Researcher: What surface does this nanobody cover on its target, a rhodanese-like domain-containing protein from Flavobacteriaceae?

Target sequence: MNRRAILFLMSLVPFLMVSCNSQDEGGITNIDKATVKAKVIGKEVQWLDVRTPQEYNDGHIDDAMNFDINGASFMEQINTLDKNKPVYLYCQMGGRSTRAAEILKQEGFKEIYNYKGGYTDWSSED

Starting nanobody: EVQLLESGGGLVQPGGSLRLSCAASGFKFSTDIHSWVRQAPGKGPEWVSGINPLMDLTYYAASVKGRFTISRDNSKNTLYLQMNSLRAEDTAVYYCARSGRWMSIHRGAPRGQGTLVTVSS

The predicted pose of the binder on its target:
Amino acid sequence: MNRRAILFLMSLVPFLMVSCNSQDEGGITNIDKATVKAKVIGKEVQWLDVRTPQEYNDGHIDDAMNFDINGASFMEQINTLDKNKPVYLYCQMGGRSTRAAEILKQEGFKEIYNYKGGYTDWSSED
Amino acid sequence: EVQLLESGGGLVQPGGSLRLSCAASGFKFSTDIHSWVRQAPGKGPEWVSGINPLMDLTYYAASVKGRFTISRDNSKNTLYLQMNSLRAEDTAVYYCARSGRWMSIHRGAPRGQGTLVTVSS
Repeated sequence: MNRRAILFLMSLVPFLMVSCNSQDEGGITNIDKATVKAKVIGKEVQWLDVRTPQEYNDGHIDDAMNFDINGASFMEQINTLDKNKPVYLYCQMGGRSTRAAEILKQEGFKEIYNYKGGYTDWSSED
Repeated sequence: EVQLLESGGGLVQPGGSLRLSCAASGFKFSTDIHSWVRQAPGKGPEWVSGINPLMDLTYYAASVKGRFTISRDNSKNTLYLQMNSLRAEDTAVYYCARSGRWMSIHRGAPRGQGTLVTVSS
């Protein structure tokens, strides 16, 4: 009598585990300066500077919102974004923005664009 | 054409309250404008509060949590910020903004002029 109950539970569990490979997870795409100029500057997209407020005040790209990845409010801030729309982000040289992109992916963002060159690349030549 | 108007600021003593409003004309901003940002004299912009555009859930900076309440009235195309237990460090010009963009509200349109909140005895 116990084999029928075990077989029923086993068939449900393996099928659920297989379905987890649907590949609907959010993708992270690294982008360059030319793409930022074409897709972000003056466009209605979600644009984040994940640097410190000090770095942001010293210079930032366009009208990016400053959501410091190391700030106390970072998780609150990203929860105000639309996770079904593209989000573009940068930091100084790509380290912090790569970490922030991974956090956004874990939080269910579908489409993430990481400007790895960051503000250093942006400000190097006008 | 397209205008964004913050209002409700003023001079208030520490511990006092103010209610800010953000109204739009020429577009329906309730789908796009979900955040309050402030800029203190000599400082950069600081995110204060926001509403998740899909879930109507509210979020707050650690510095204001428990004292400020964000809300919106879609029938009036208006975003609100109720500010209680005000402190000197809340002194700033307050702006409404779309989530993830600090200045632009639509196709590069500038944000409004903001509304000044001064907390001083």

Modeller: It covers a patch of helix, strand and loop that mixes acidic side chains, accessible backbone and hydrophobic residues. Every structure and binding outcome here comes from computation rather than experiment. Numbering is sequential along each chain, with no antibody scheme, and substitutions are always in the binder.

Researcher: Binder Pro53 rests against target Leu81 and Asp82, while Gly100 in CDR3 shares a backbone hydrogen bond with target Trp47. Is binding enhanced in the Pro53Ile/Gly100Val mutant?

Modeller: No, predicted binding is greatly diminished, and no reliable pose emerges. Valine may crowd the backbone pairing, though losing proline's rigidity could also matter.

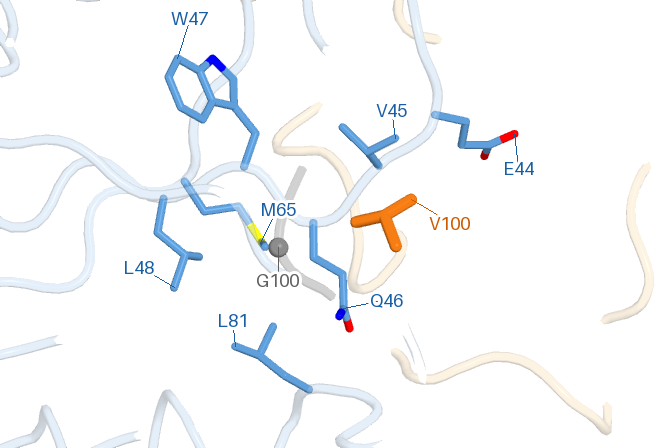
Gly100Val is shown near target Gln46 and Trp47, with the old residue gray, the new orange and the target's residues blue. Only one of the repeated predictions is pictured each time, with dashes for its possible hydrogen bonds; a bond that most other predictions lack is treated as absent in the text.

Researcher: Binder Arg101 forms salt bridges with target Asp62 and Asp63, lies against Trp47 and hydrogen-bonds to the Val45 backbone. Binder Arg107 has no steady contact. Does Arg101Phe/Arg107Tyr compromise binding relative to the running best?

Modeller: Yes, severely, according to the prediction, which leaves the pose uncertain. Phenylalanine cannot replace those salt bridges, a plausible cause.

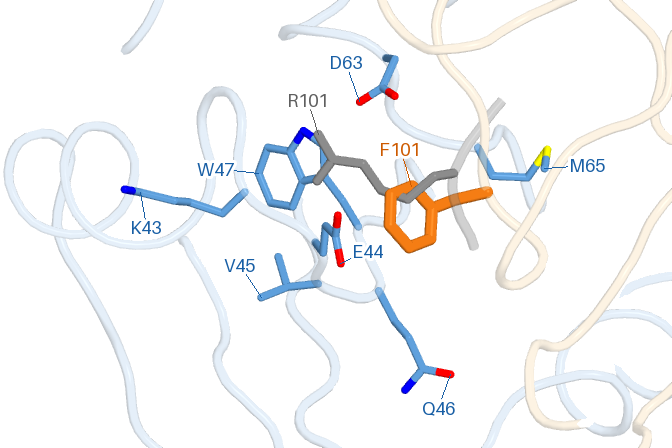
Arg101Phe is overlaid on the earlier pose near target Trp47 and Asp63.

Researcher: Binder Tyr59 lies along target helix residues Glu76, Asn79 and Thr80. What's the binding outcome of Tyr59Ser/Arg101Gln?

Modeller: A predicted reduction. Serine reaches only target Glu76, and glutamine rests on target Glu44 and Val45 without salt bridges. Binder Leu57 picks up target Asn79, but binder Tyr60 loses its backbone hydrogen bond to Glu76. Losing ring and charge probably both contribute.

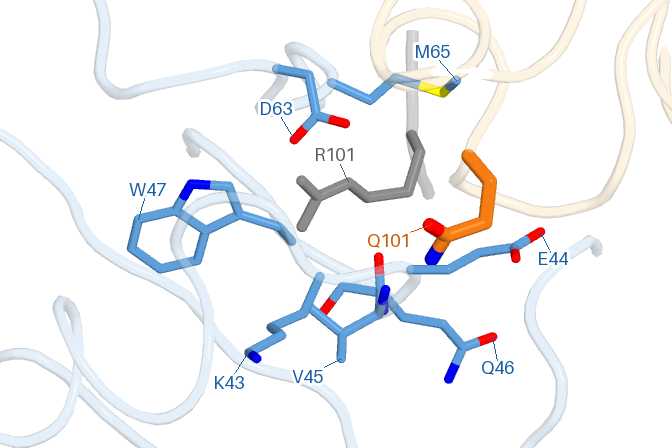
Arg101Gln appears with target Glu44, Val45 and Asp63.

Researcher: Binder Ser104 grazes target Asp63, and binder Gly108 has no regular partner. If Ser104Arg/Gly108Ala were the only difference from the running best, would binding remain the same?

Modeller: No, it is predicted to decrease sharply, with no dependable pose. The sparse original contacts don't explain why.

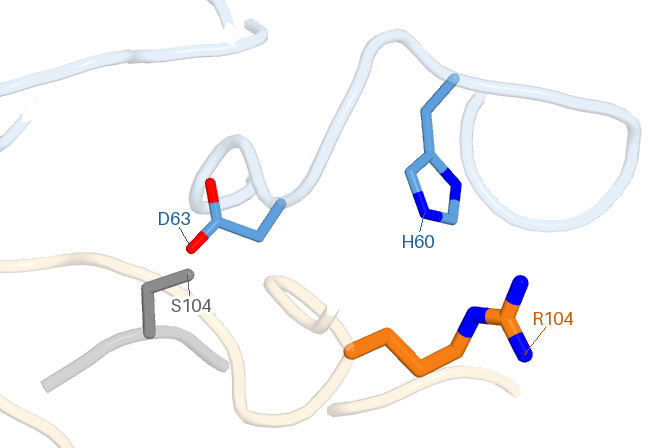
Ser104Arg is superimposed on the earlier pose beside target His60 and Asp63.

Researcher: Binder Asn52 hydrogen-bonds to the backbone of target Asn79, on the helix that binder Tyr59 covers. Can I order Asn52His/Tyr59His without worrying about losing binding?

Modeller: No, expect a steep drop. The binder cannot be placed confidently, perhaps because the histidines reproduce neither asparagine's bonding geometry nor tyrosine's broad surface.

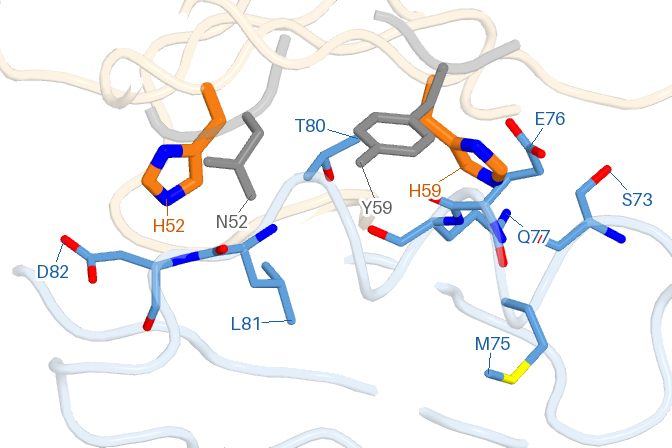
Asn52His/Tyr59His is laid onto the earlier pose near target Glu76 and Thr80.

Researcher: Binder Gly50 just brushes target Thr80. Explain briefly how Gly50Thr/Arg101Ile, which also replaces the salt-bridging arginine, changes binding.

Modeller: It badly erodes predicted binding, leaving no trustworthy pose. Isoleucine cannot pair with the target aspartates, and threonine may need more room than position 50 offers.

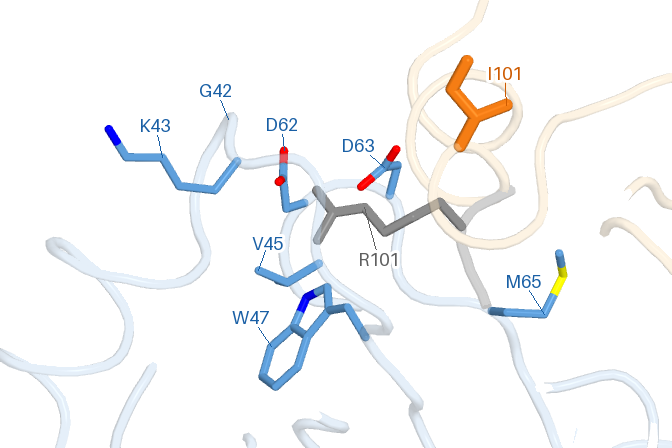
Arg101Ile is overlaid on the earlier pose near target Trp47, Asp62 and Asp63.

Researcher: Binder Arg98 forms a salt bridge with target Glu44, as binder Arg101 does with the aspartates. Is binding enhanced by Arg98Leu/Arg101Gly?

Modeller: No, modelled binding is diminished and the pose is unresolved. Removing both positive charges probably spoils the match to this acidic surface.

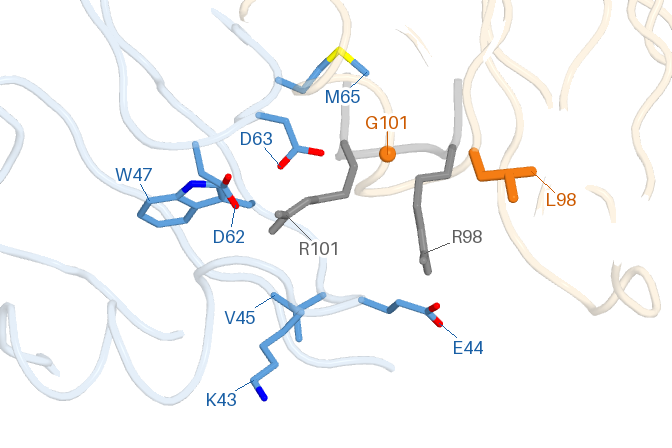
Arg98Leu/Arg101Gly is placed on the earlier pose with target Glu44, Asp62 and Asp63.

Researcher: Binder Ala97 lightly touches target Met65, while binder His106 makes no lasting contact. Does Ala97Val/His106Arg compromise binding?

Modeller: Yes, the predicted loss is large, with no convincing pose. The contacts offer little explanation, though branching at the base of CDR3 might disturb the loop.

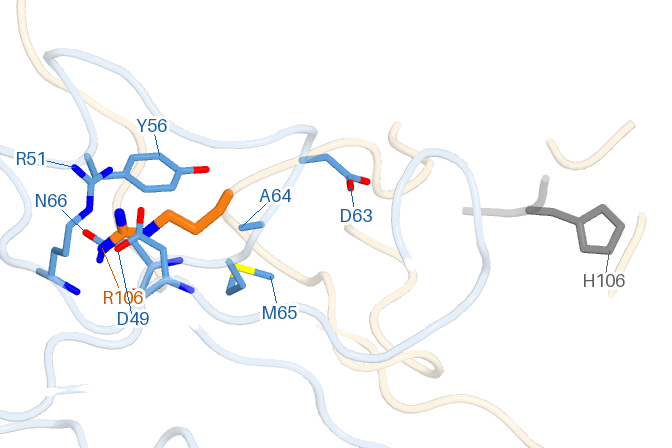
His106Arg is superimposed on the earlier pose near target Arg51, Tyr56 and Asp63.

Researcher: Binder Thr58 has no steady partner, and binder Met103 leans on target Asp63. What's the outcome of Thr58His/Met103Ala?

Modeller: A predicted improvement, so this mutant replaces the start as the running best. The histidine has no steady contact either, and the alanine only grazes Asp63. Less hydrophobic bulk beside a carboxylate may help, but either substitution could be responsible.

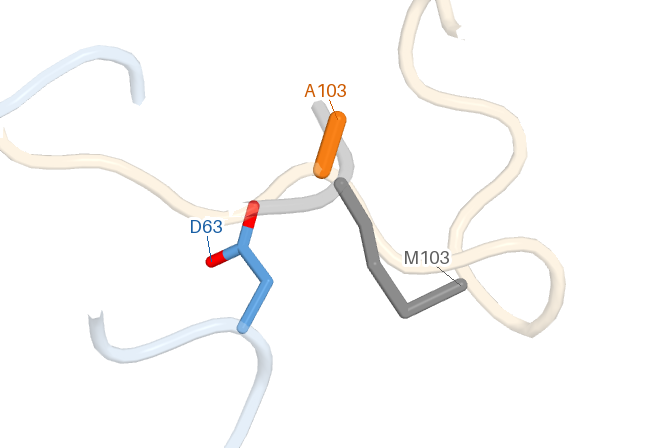
Met103Ala is shown beside target Asp63.

Researcher: Binder Ser99 hydrogen-bonds to the backbone of target Thr80. Binder Arg101 keeps its salt bridges and now bonds to the target backbone at Val40 and Lys43. With only Ser99Arg/Arg101Tyr added, would binding remain the same?

Modeller: No, computed binding falls steeply, and the pose shifts. The new arginine meets target Asp82, and the tyrosine meets Glu44 and Val45. Binder His106 gains target Asp63, but framework Val37, Pro45 and Trp47 lose target Met65, Tyr56 and Phe67, respectively. The original polar bonds may help seat the whole binder.

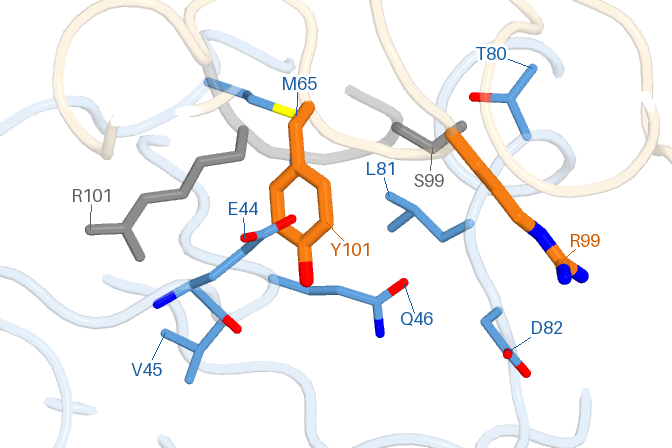
Ser99Arg/Arg101Tyr appears with target Glu44, Val45, Thr80 and Asp82.

Researcher: Binder Gly100 still pairs with the backbone of target Trp47, and binder Ala103 skims target Asp63. Can I order Gly100Val/Ala103Asn without losing binding?

Modeller: No, binding is expected to drop heavily. Valine contacts target Glu44 and Gln46 without that backbone bond, asparagine rests on Asp63, and binder Pro53 loses target Leu81 and Asp82. Both Gly100Val mutants fare badly, suggesting that glycine permits the close approach, though each carries another substitution.

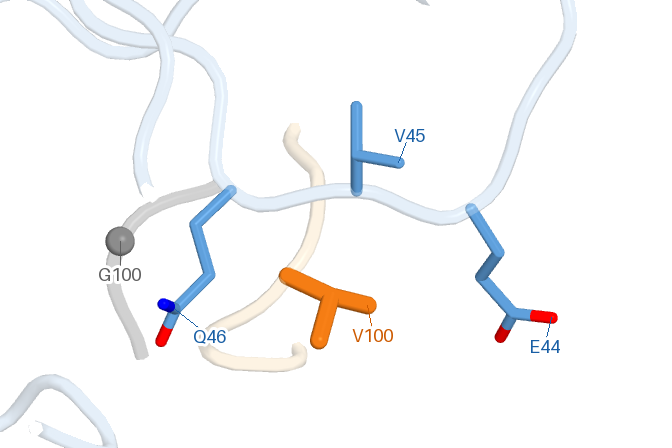
Gly100Val is shown near target Glu44, Val45 and Gln46, with the old binder laid onto the new pose.

Researcher: Binder Asp32 scarcely reaches target Lys85, and binder Arg98 pairs with target Glu44. How does Asp32Ile/Arg98Glu change binding?

Modeller: It strongly erodes predicted binding, and no clear pose remains. Glutamate probably turns attraction to Glu44 into repulsion.

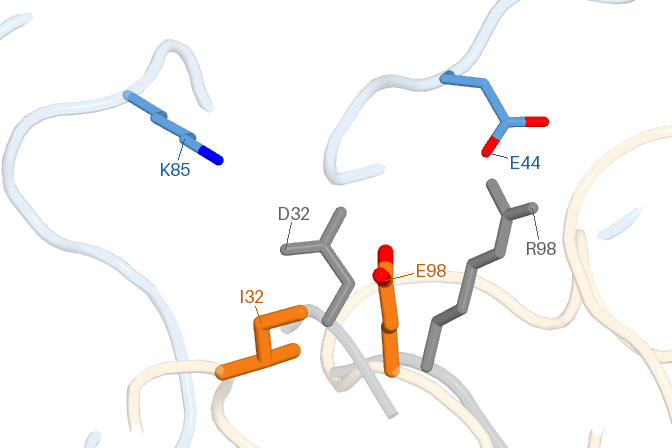
Asp32Ile/Arg98Glu is drawn with target Glu44 and Lys85.

Researcher: Binder Leu54 sits against target Asp82, and binder Ser104 now rests on target Asp63. Is binding enhanced by Leu54Arg/Ser104Met?

Modeller: Yes, predicted binding is greatly enhanced, making this the running best. The arginine forms a salt bridge with target Asp82 and also contacts Asn84. The methionine hardly touches Asp63, but binder Ala103 now settles against that aspartate with a backbone hydrogen bond, and binder Arg101 adds packing against target Val45. The new charge pair is a likely contributor, although its effect cannot be separated from that of Ser104Met.

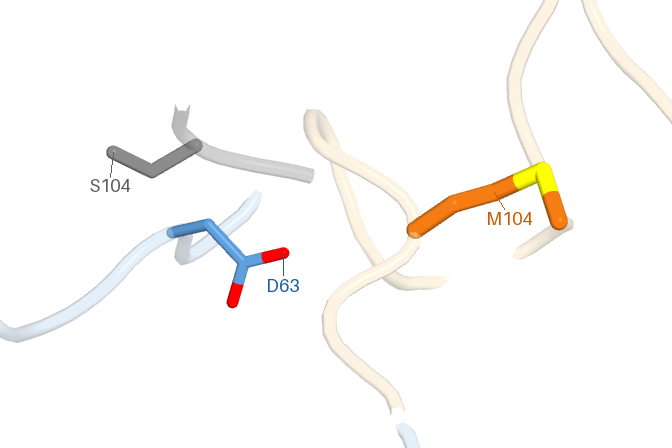
Ser104Met is shown beside target Asp63, with the old binder laid onto the new pose.

Researcher: Binder Gly50 still brushes target Thr80, and binder Arg54 holds that salt bridge. Does Gly50Asp/Arg54Gln compromise binding relative to the running best?

Modeller: Yes, predicted binding suffers greatly, with no reliable pose. Glutamine lacks the charge to pair with target Asp82, and aspartate, like threonine earlier, may crowd position 50.

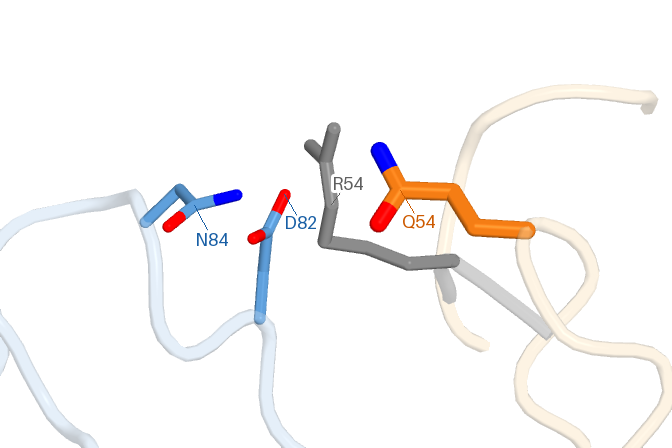
Arg54Gln is overlaid on the earlier pose beside target Asp82 and Asn84.

Researcher: Binder Arg101 now bonds to the target backbone at Val40, Lys43 and Val45 while bridging Asp62 and Asp63, and binder Met104 grazes the latter. What's the outcome of Arg101Glu/Met104Gly?

Modeller: A large predicted reduction, with the placement uncertain. Glutamate probably repels the aspartates, and glycine may loosen the loop.

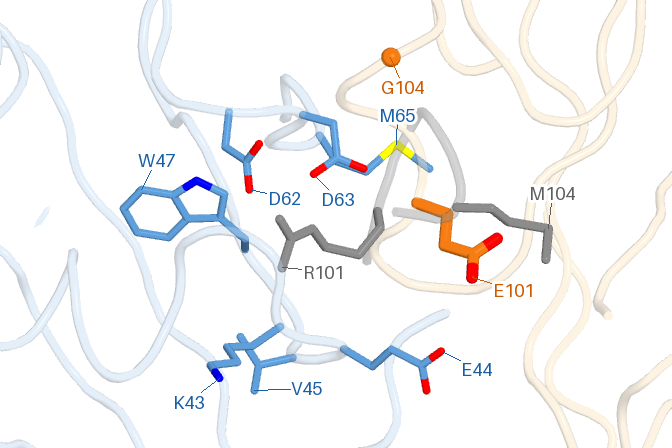
Arg101Glu/Met104Gly is laid onto the earlier pose near target Val45, Asp62 and Asp63.

Researcher: Which mutant ranks highest overall?

Modeller: The one carrying Leu54Arg/Thr58His/Met103Ala/Ser104Met. It has a confidently modelled interface and is predicted to bind far better than the start.

Its sequence: EVQLLESGGGLVQPGGSLRLSCAASGFKFSTDIHSWVRQAPGKGPEWVSGINPRMDLHYYAASVKGRFTISRDNSKNTLYLQMNSLRAEDTAVYYCARSGRWAMIHRGAPRGQGTLVTVSS

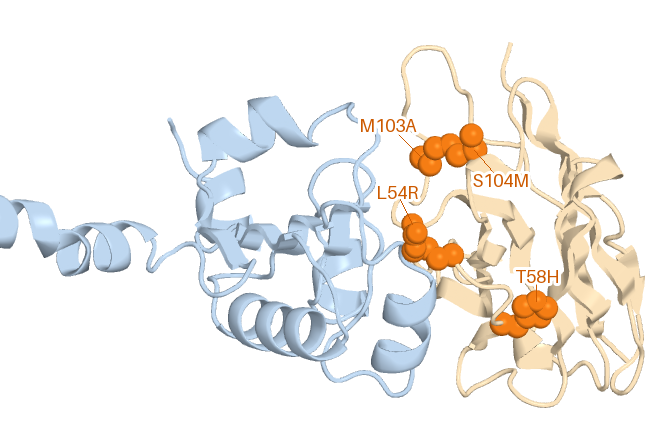
The whole final complex shows the target in pale blue and the binder in pale orange, with side chains that differ from the start as orange spheres.

Researcher: What does this target want from a binder?

Modeller: The predictions favor positive side chains facing its acids: binder Arg54 at target Asp82, Arg98 at Glu44, and Arg101 at Asp62 and Asp63, where arginine also reaches the target backbone. They favor keeping binder Asn52, Ser99 and Gly100, which hydrogen-bond to that backbone, and an aromatic ring at binder position 59 against the helix. Alanine suffices at binder position 103. Framework Val37, Pro45 and Trp47 supply hydrophobic packing, and framework Lys65 pairs with target Glu76, though none of these is varied.

The predictions disfavor mutants that neutralize or reverse those arginines, or enlarge binder Gly50 or Gly100. Positive charge also seems to need precise placement, since mutants with arginine at binder position 99, 104 or 106 all rank far lower. Because every mutant pairs substitutions, each single-position preference remains an inference.